Edits to a minibinder against UPF0102 protein JHT90_08435

The target was UPF0102 protein JHT90_08435, from Gammaproteobacteria.

Target sequence: MATHLVIGKAAEEMALQYLQSQHLTLIAKNWRCNYGEIDLIMTDKQSVIFIEVRYRKQTSWGEPAETVTYSKRQKLIKAASLFLQQNNSFSAKPCRFDVIAMTGELKNPAIRWLTNAFSLT

Starting binder sequence: NLDEYKVTYKIIEVEDDGEKAFLFLIFTHQRKRDPSSPWVPISLEVIEFPQGEGYTEEDAEKLGLKRFKEIEKEVAKLN

Predicted complex (target, then binder):
């Protein structure tokens, strides 16, 4: 239990540092509301980018790391809408949903950045 | 070969069900391909302080600095 929490937080930190190296700026981290939690909210100064971080140690087990279920997508869309309502400075900007998919050992993970990973519909 | 390497670290506190569960250190190894490129994270090392072991933030800071200095020596050999 505790190890899974630590691994999840470490993966999120690496994803954040990776995206910052790609010139995104952090707006919020682990933003919570009644619909759930958004792992990272960032900007490239033109758009608000909502980011789901997914990590799987094994790539051959179950769905690929980059896959976000329909139920999770709906929760993320609702959470993002609430974020924009509460943060008027961002409400006029375009937004999108990205996925950081990390696989393998944390000592040498494979990182994939999937822009526009799922549609609003 | 223009690659350069460095390490950074952070102390992170994790809560489980509203209770303080763990402190952990995350050491992020980064690489720069050339002087004009950004530092990109390539690897992590994690040291976890389990709940109930009596570790403090001061203990985590001391271990963090000690491990950081060790890693810096290792990284210097790559540069």
């Amino acid at each position: 239990m505790a190890t899974h929490l630590v691994i999840g937080k470490a993966a999120e930190e690496m994803a954040l540092q990776y995206l910052q190296s790609q010139h995104l700026t952090l707006i919020a981290k682990n933003w919570r509301c009644n619909y759930g939690e958004i792992d990272l909210i960032m900007t490239d100064k033109q758009s608000v980018i909502f980011i789901e971080v997914r990590y799987r140690k094994q790539t051959s087990w179950g769905e690929p790391a980059e896959t976000v279920t329909y139920s999770k997508r709906q929760k993320l869309i609702k959470a993002a809408s609430l974020f924009l309502q509460q943060n008027n400075s961002f409400s006029a900007k375009p937004c999108r949903f990205d996925v950081i998919a990390m696989t393998g050992e944390l000592k040498n993970p494979a990182i994939r950045w999937l822009t526009n990973a799922f549609s609003l519909t | 070969n223009l690659d350069e390497y460095k390490v950074t670290y952070k102390i992170i506190e994790v809560e489980d069900d509203g209770e303080k569960a763990f402190l952990f250190l995350i050491f992020t190894h980064q690489r720069k391909r050339d002087p004009s490129s950004p530092w990109v994270p390539i690897s992590l090392e994690v040291i976890e302080f389990p709940q109930g072991e009596g570790y403090t933030e001061e203990d985590a800071e001391k271990l963090g600095l000690k491990r950081f200095k060790e890693i810096e020596k290792e990284v210097a050999k790559l540069n």

All structures and binding outcomes here were computed predictions, and none came from an experiment.

Round 1 changed the starting binder from E to M at position 15, and the predicted effect was strongly negative. E15, on the first strand, had no stable contact with the target, and the variant could not be placed reliably. The contacts did not explain the loss, and the starting design remained the baseline.

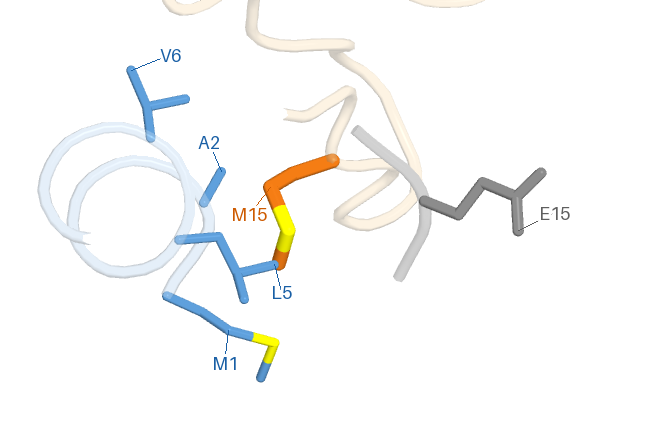
E to M at position 15, overlaid on the baseline pose near target M1, A2, L5 and V6, with the old side chain gray, the new one orange and target residues blue. The close-ups each come from a single predicted structure, whose polar contacts are dashed; the discussion ignores those that don't recur across predictions.

Round 2, F to Y at position 24, was predicted to bind much worse. On the binder's second strand, F24 had rested against V6 and K9 of a target helix, whereas Y24 left the binding geometry uncertain. The added hydroxyl may have been costly to bury against valine and the hydrocarbon part of lysine.

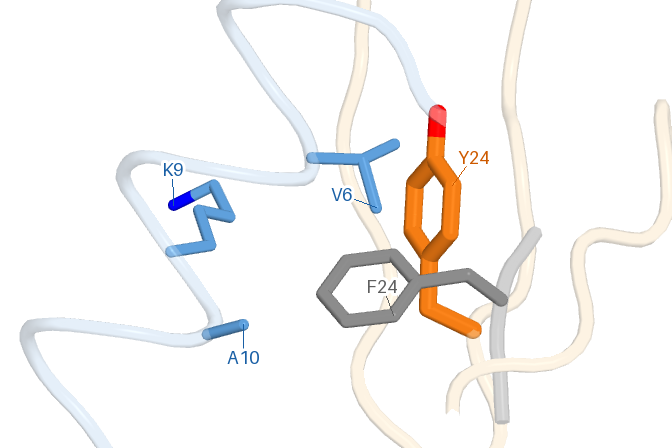
F to Y at position 24, with target V6, K9 and A10.

Round 3 combined I to T at position 42 with L to V at position 44, and predicted affinity was far lower. On the third strand, I42 had only grazed the target, but L44 had nestled against target A10, M14 and L106 and shared a backbone hydrogen bond with L106. The variant had no dependable placement. Valine may have been too short for that hydrophobic patch, although the two edits could not be separated.

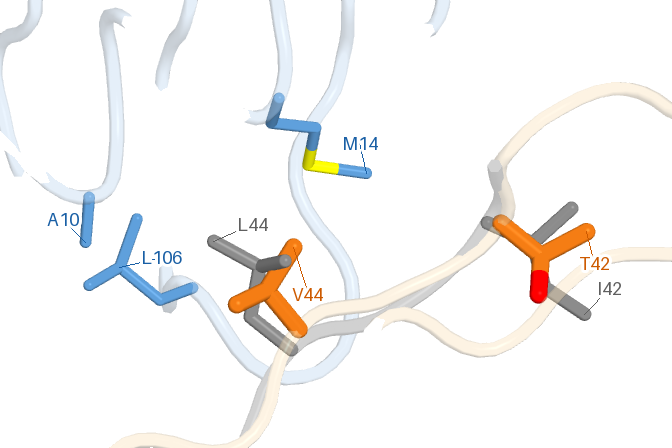
L to V at position 44 and I to T at position 42, overlaid on the baseline pose with target A10, M14 and L106.

In round 4, I to E at position 26 and W to R at position 39 were expected to hurt badly. Binder I26, on the second strand, had lain against target A10 and E13, while the loop residue W39 had brushed target S21. No clear binding arrangement survived. A carboxylate beside E13 could have been repelled, but the loss of tryptophan may also have mattered.

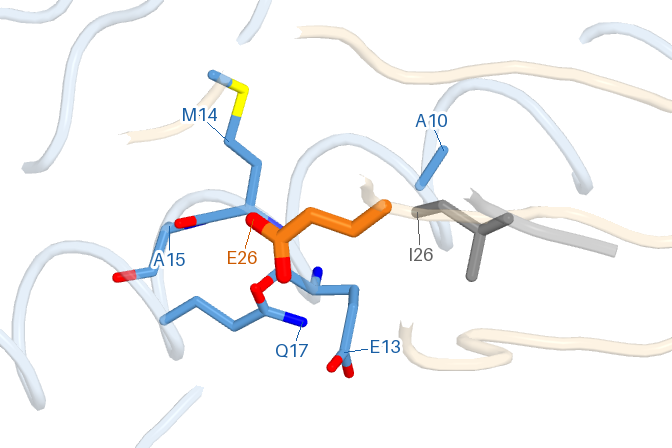
I to E at position 26, overlaid on the baseline pose with target A10, E13, M14 and Q17.

Round 5 paired R to K at position 33 with G to D at position 52, and was predicted to be highly deleterious. Both residues sat in binder loops without lasting target contacts, so the interface offered no explanation for the variant's uncertain placement.

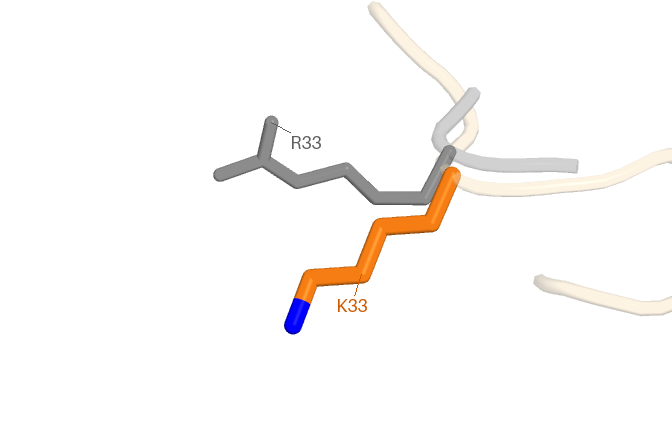
R to K at position 33, with no target residue near enough to draw.

Round 6 tried K to D at position 10, with a large negative predicted effect. K10, on the first strand, had formed a salt bridge with target E13, despite lying near the like charge of target K29. With D10 the complex was poorly defined, plausibly because attraction to E13 had turned into repulsion.

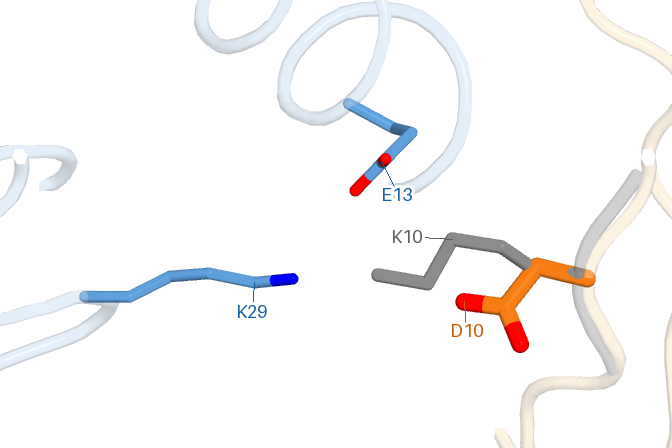
K to D at position 10, overlaid on the baseline pose with target E13 and K29.

Round 7, I to V at position 42, was predicted to be neutral. Valine kept the binder's light contacts with target M14, K107 and N108 but no longer reached P109. Elsewhere, binder T28 gained a hydrogen bond to target Q17, and binder S43 stopped leaning on target K107. This marginal position apparently had little use for the extra carbon. The edit was not kept.

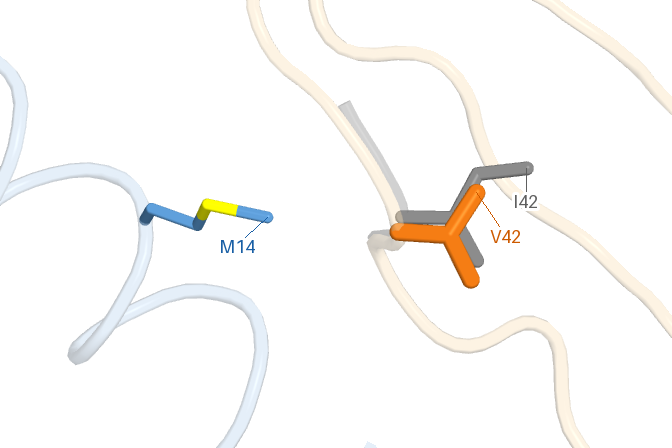
I to V at position 42, with target M14.

With F to Y at position 22 in round 8, the design was predicted to bind better. On the second strand, F22 had sat against target A2; Y22 instead just reached target L5, and binder V14 gained contact with target K9. The benefit may have come from a small adjustment of the sheet, since tyrosine itself made so little contact. This design became the baseline.

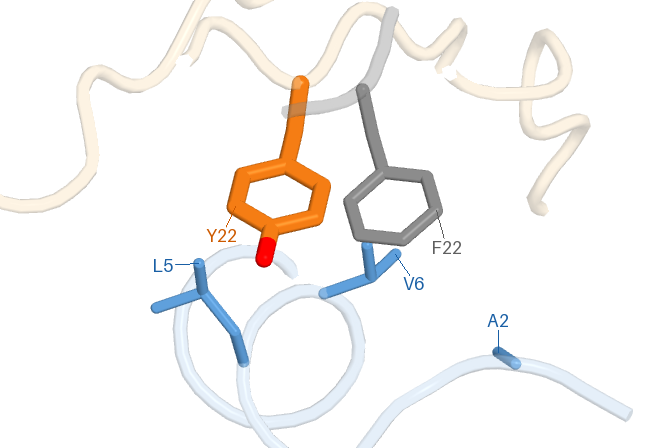
F to Y at position 22, with target A2, L5 and V6.

Round 9 brought D to E at position 16 and W to F at position 39, and predicted affinity fell sharply. Binder D16, on the first strand, had no persistent target contact, and W39 had only skimmed target S21. Such sparse contacts did not account for the loss of a well-defined complex after two conservative edits.

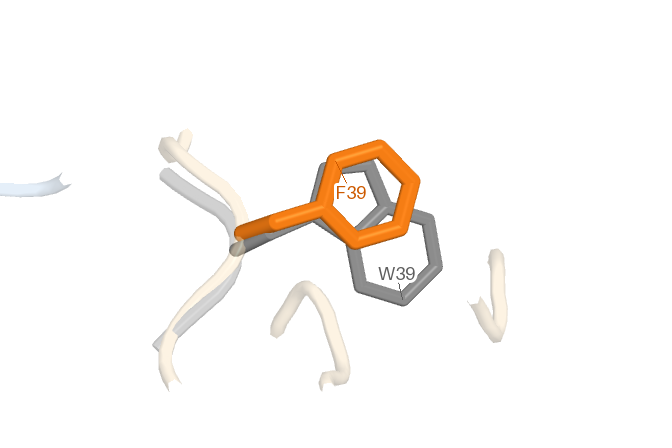
W to F at position 39, with no target residue within drawing range.

Round 10 joined I to R at position 12 with P to E at position 41, and was expected to hurt greatly. Binder I12, on the first strand, had not engaged the target consistently, but P41, on the third, had fitted against target M14, Q17 and Y18. The variant's position was unresolved. Putting a charge on that largely nonpolar surface was a plausible cause, though R12 could have contributed.

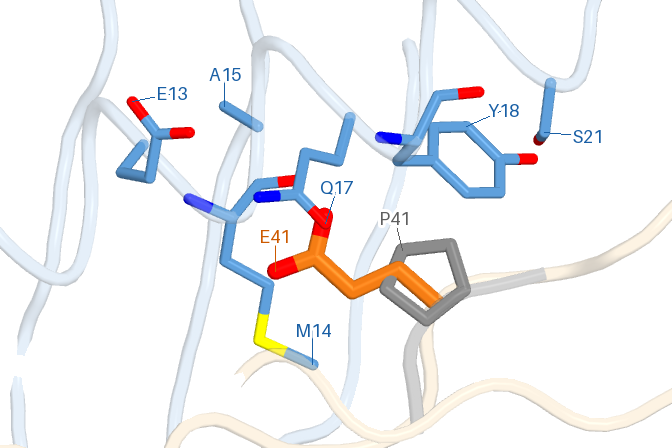
P to E at position 41, overlaid on the baseline pose with target M14, Q17 and Y18 among the nearby residues.

Round 11 made R to K at position 33 alone, and the design was predicted to bind far worse. This edit from round 5 was thus enough, on the newer baseline, to leave the complex ill-defined. It preserved the charge and removed no stable target contact, so the reason remained unclear.

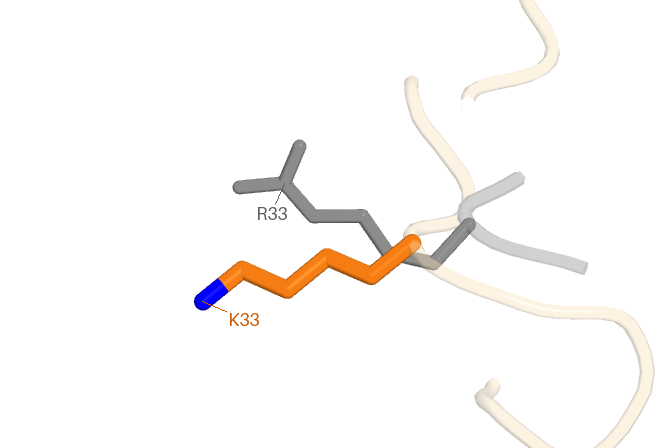
R to K at position 33, with no target residue close by.

In round 12, L to E at position 44 and E to M at position 48 had a strongly negative predicted effect. Binder L44 had covered target A10, M14 and L106, while E48, on the same strand, had contacted target V6 and hydrogen-bonded to the backbone of target T3. No reliable arrangement emerged. Glutamate probably suited the hydrophobic patch poorly, and methionine could not have replaced a carboxylate's hydrogen bond, so either edit might have been responsible.

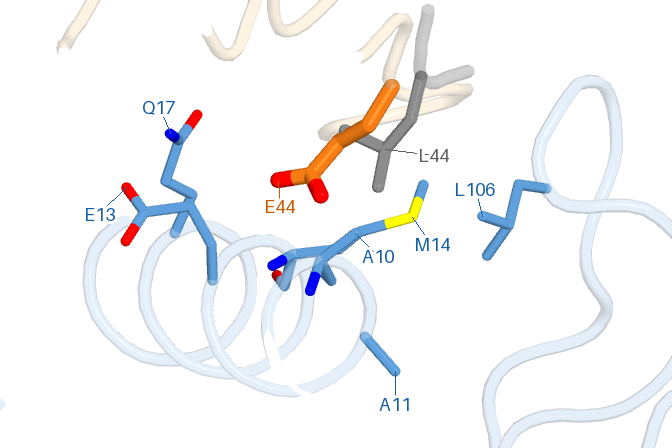
L to E at position 44, overlaid on the baseline pose with target A10, M14 and L106 among its neighbors.

Round 13 combined F to Y at position 24 with I to P at position 42, and was predicted to be severely deleterious. The variant had no trustworthy placement, as in round 2, where Y24 alone had disturbed the binder's fit against target V6 and K9. I42 had made only glancing contacts, but proline, lacking a backbone NH, may also have distorted the third strand.

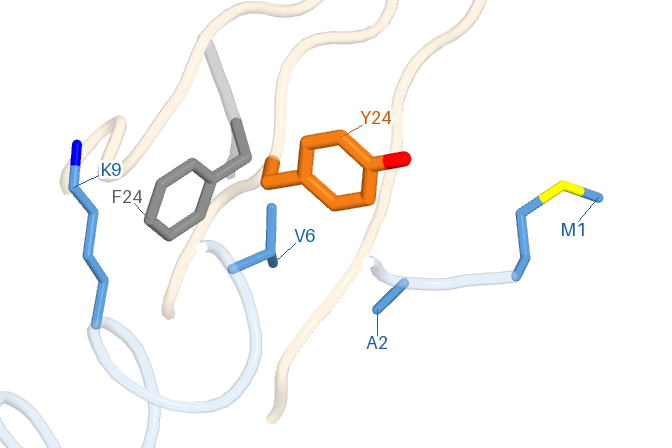
F to Y at position 24, with target M1, A2, V6 and K9.

Round 14, Y to W at position 22, gave much lower predicted affinity. Binder Y22 had lightly met target L5, while W22 left the docking uncertain. Since both phenylalanine and tyrosine had been accommodated, the larger double ring may have been too bulky here.

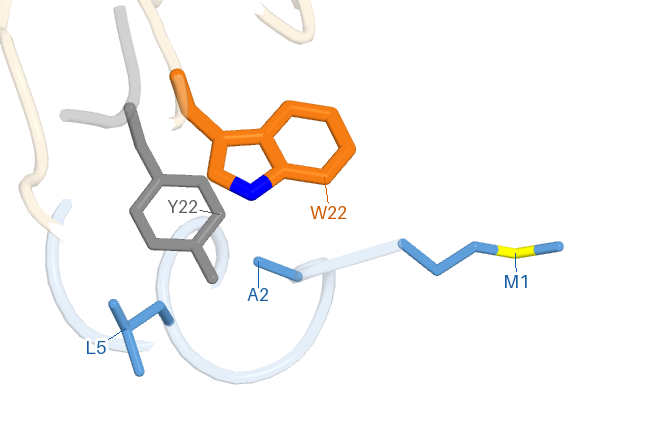
Y to W at position 22, with target M1, A2 and L5.

Round 15 made K to Y at position 10 and W to T at position 39, which together were expected to hurt substantially. They removed the lysine that paired with target E13 and the ring that grazed target S21, and the binder could not be positioned with confidence. Every replacement of W39 had come with another edit, so its share was unknown.

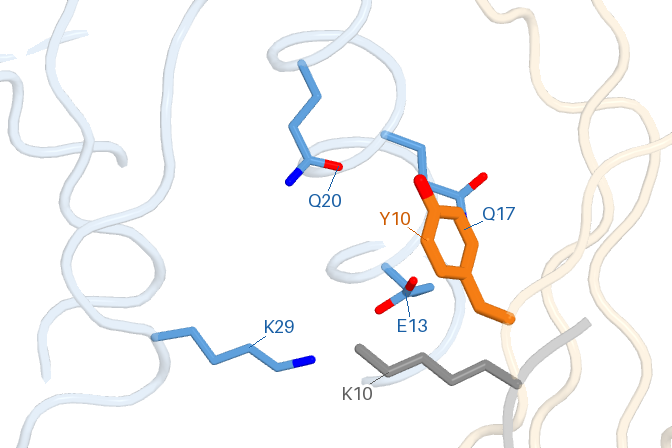
K to Y at position 10, overlaid on the baseline pose with target E13, Q17, Q20 and K29.

Round 16 paired K to F at position 10 with V to A at position 46, and the predicted effect was positive. Binder F10 still lay against target E13, without the salt bridge. On the third strand, V46 had brushed target V6 and A10, while A46 brushed only A10. The larger change was on the second strand: binder L23 now met target V6, and L25 and F27 met target E13, while binder F24 lost V6 and I26 lost A10 and E13. Neighboring strand residues normally point in opposite directions, so this suggested that the strand had shifted or turned. Both edits entered the baseline.

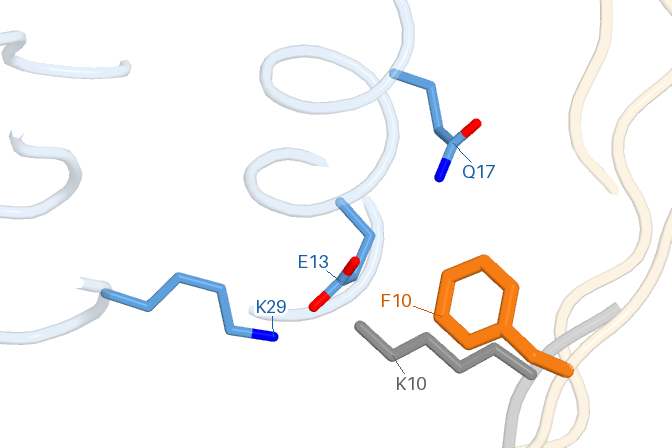
K to F at position 10, with target E13, Q17 and K29.

Round 17, D to M at position 16, left predicted affinity about the same. Binder D16 now lay against target L5, and M16 did likewise. Binder S43 and E45 gained contact with target K107, and binder L44 regained its backbone hydrogen bond with target L106. These additions brought no clear predicted benefit, and the edit was dropped.

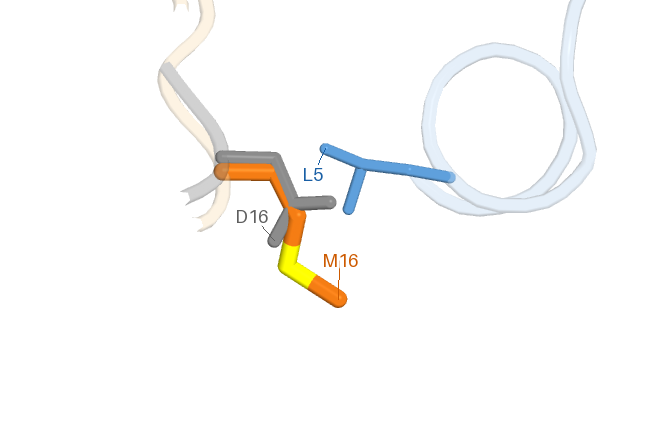
D to M at position 16, with target L5.

Round 18 reverted F to K at position 10, and the design was predicted to bind better. Binder K10 kept the contact with target E13 and restored the salt bridge, which apparently outweighed the nearby positive charge of target K29. This became the baseline. It differed from the round 8 design only by V to A at position 46, which isolated that edit as beneficial in the predictions, perhaps because a smaller side chain let the sheet settle differently.

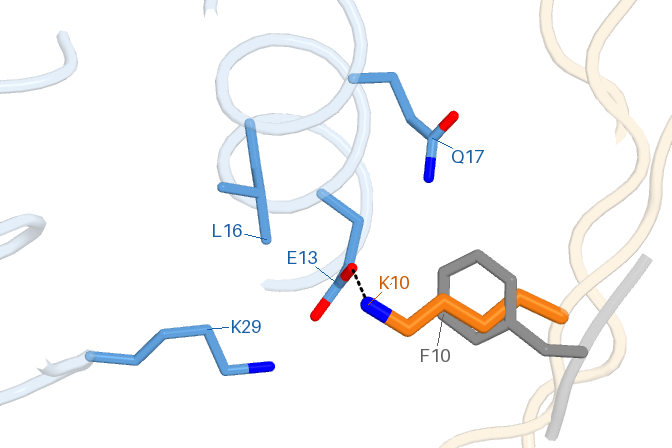
F to K at position 10, with target E13, L16, Q17 and K29.

The round 18 design was the best overall. It carried F to Y at position 22 and V to A at position 46, had a confidently modelled interface, and was predicted to bind far better than the start.

Final binder sequence: NLDEYKVTYKIIEVEDDGEKAYLFLIFTHQRKRDPSSPWVPISLEAIEFPQGEGYTEEDAEKLGLKRFKEIEKEVAKLN

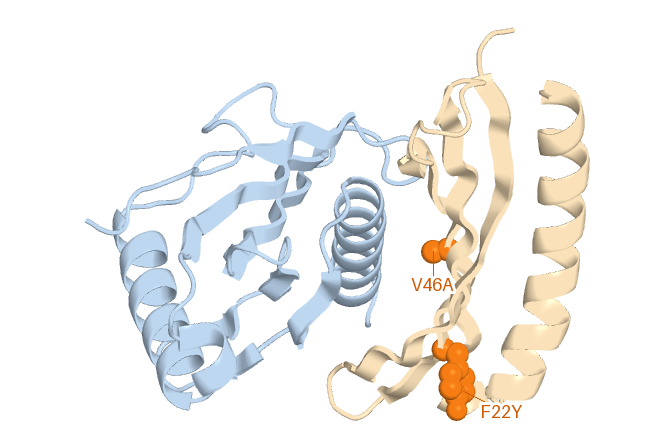
The final complex, with the target pale blue, the binder pale orange and side chains that differ from the start as orange spheres.

Overall, the predictions favored a largely hydrophobic sheet laid along the target helix spanning L5 to Y18. In the final design, binder L44 covered target A10, M14 and L106 and made a backbone hydrogen bond with target K107. Binder P41 met target M14, Q17 and Y18, with V40 also against Y18. On the second strand, L23 met target V6, L25 met E13, and F27 spanned E13, M14 and Q17. On the first, I12, V14 and D16 lay against target E13, K9 and L5, respectively.

The favored side chains were lysine at binder position 10 to pair with target E13, tyrosine at 22, a small alanine at 46, and the original nonpolar residues at 41 and 44. The predictions argued against aspartate at 10, tryptophan at 22 and tyrosine at 24, the last tested only before the second strand's contacts changed. Acidic residues at 26, 41 or 44 and valine at 44 also looked unfavorable, though only in paired edits. Finally, they favored keeping E15 and R33, whose replacement carried a large predicted cost even though neither had a stable contact with the target.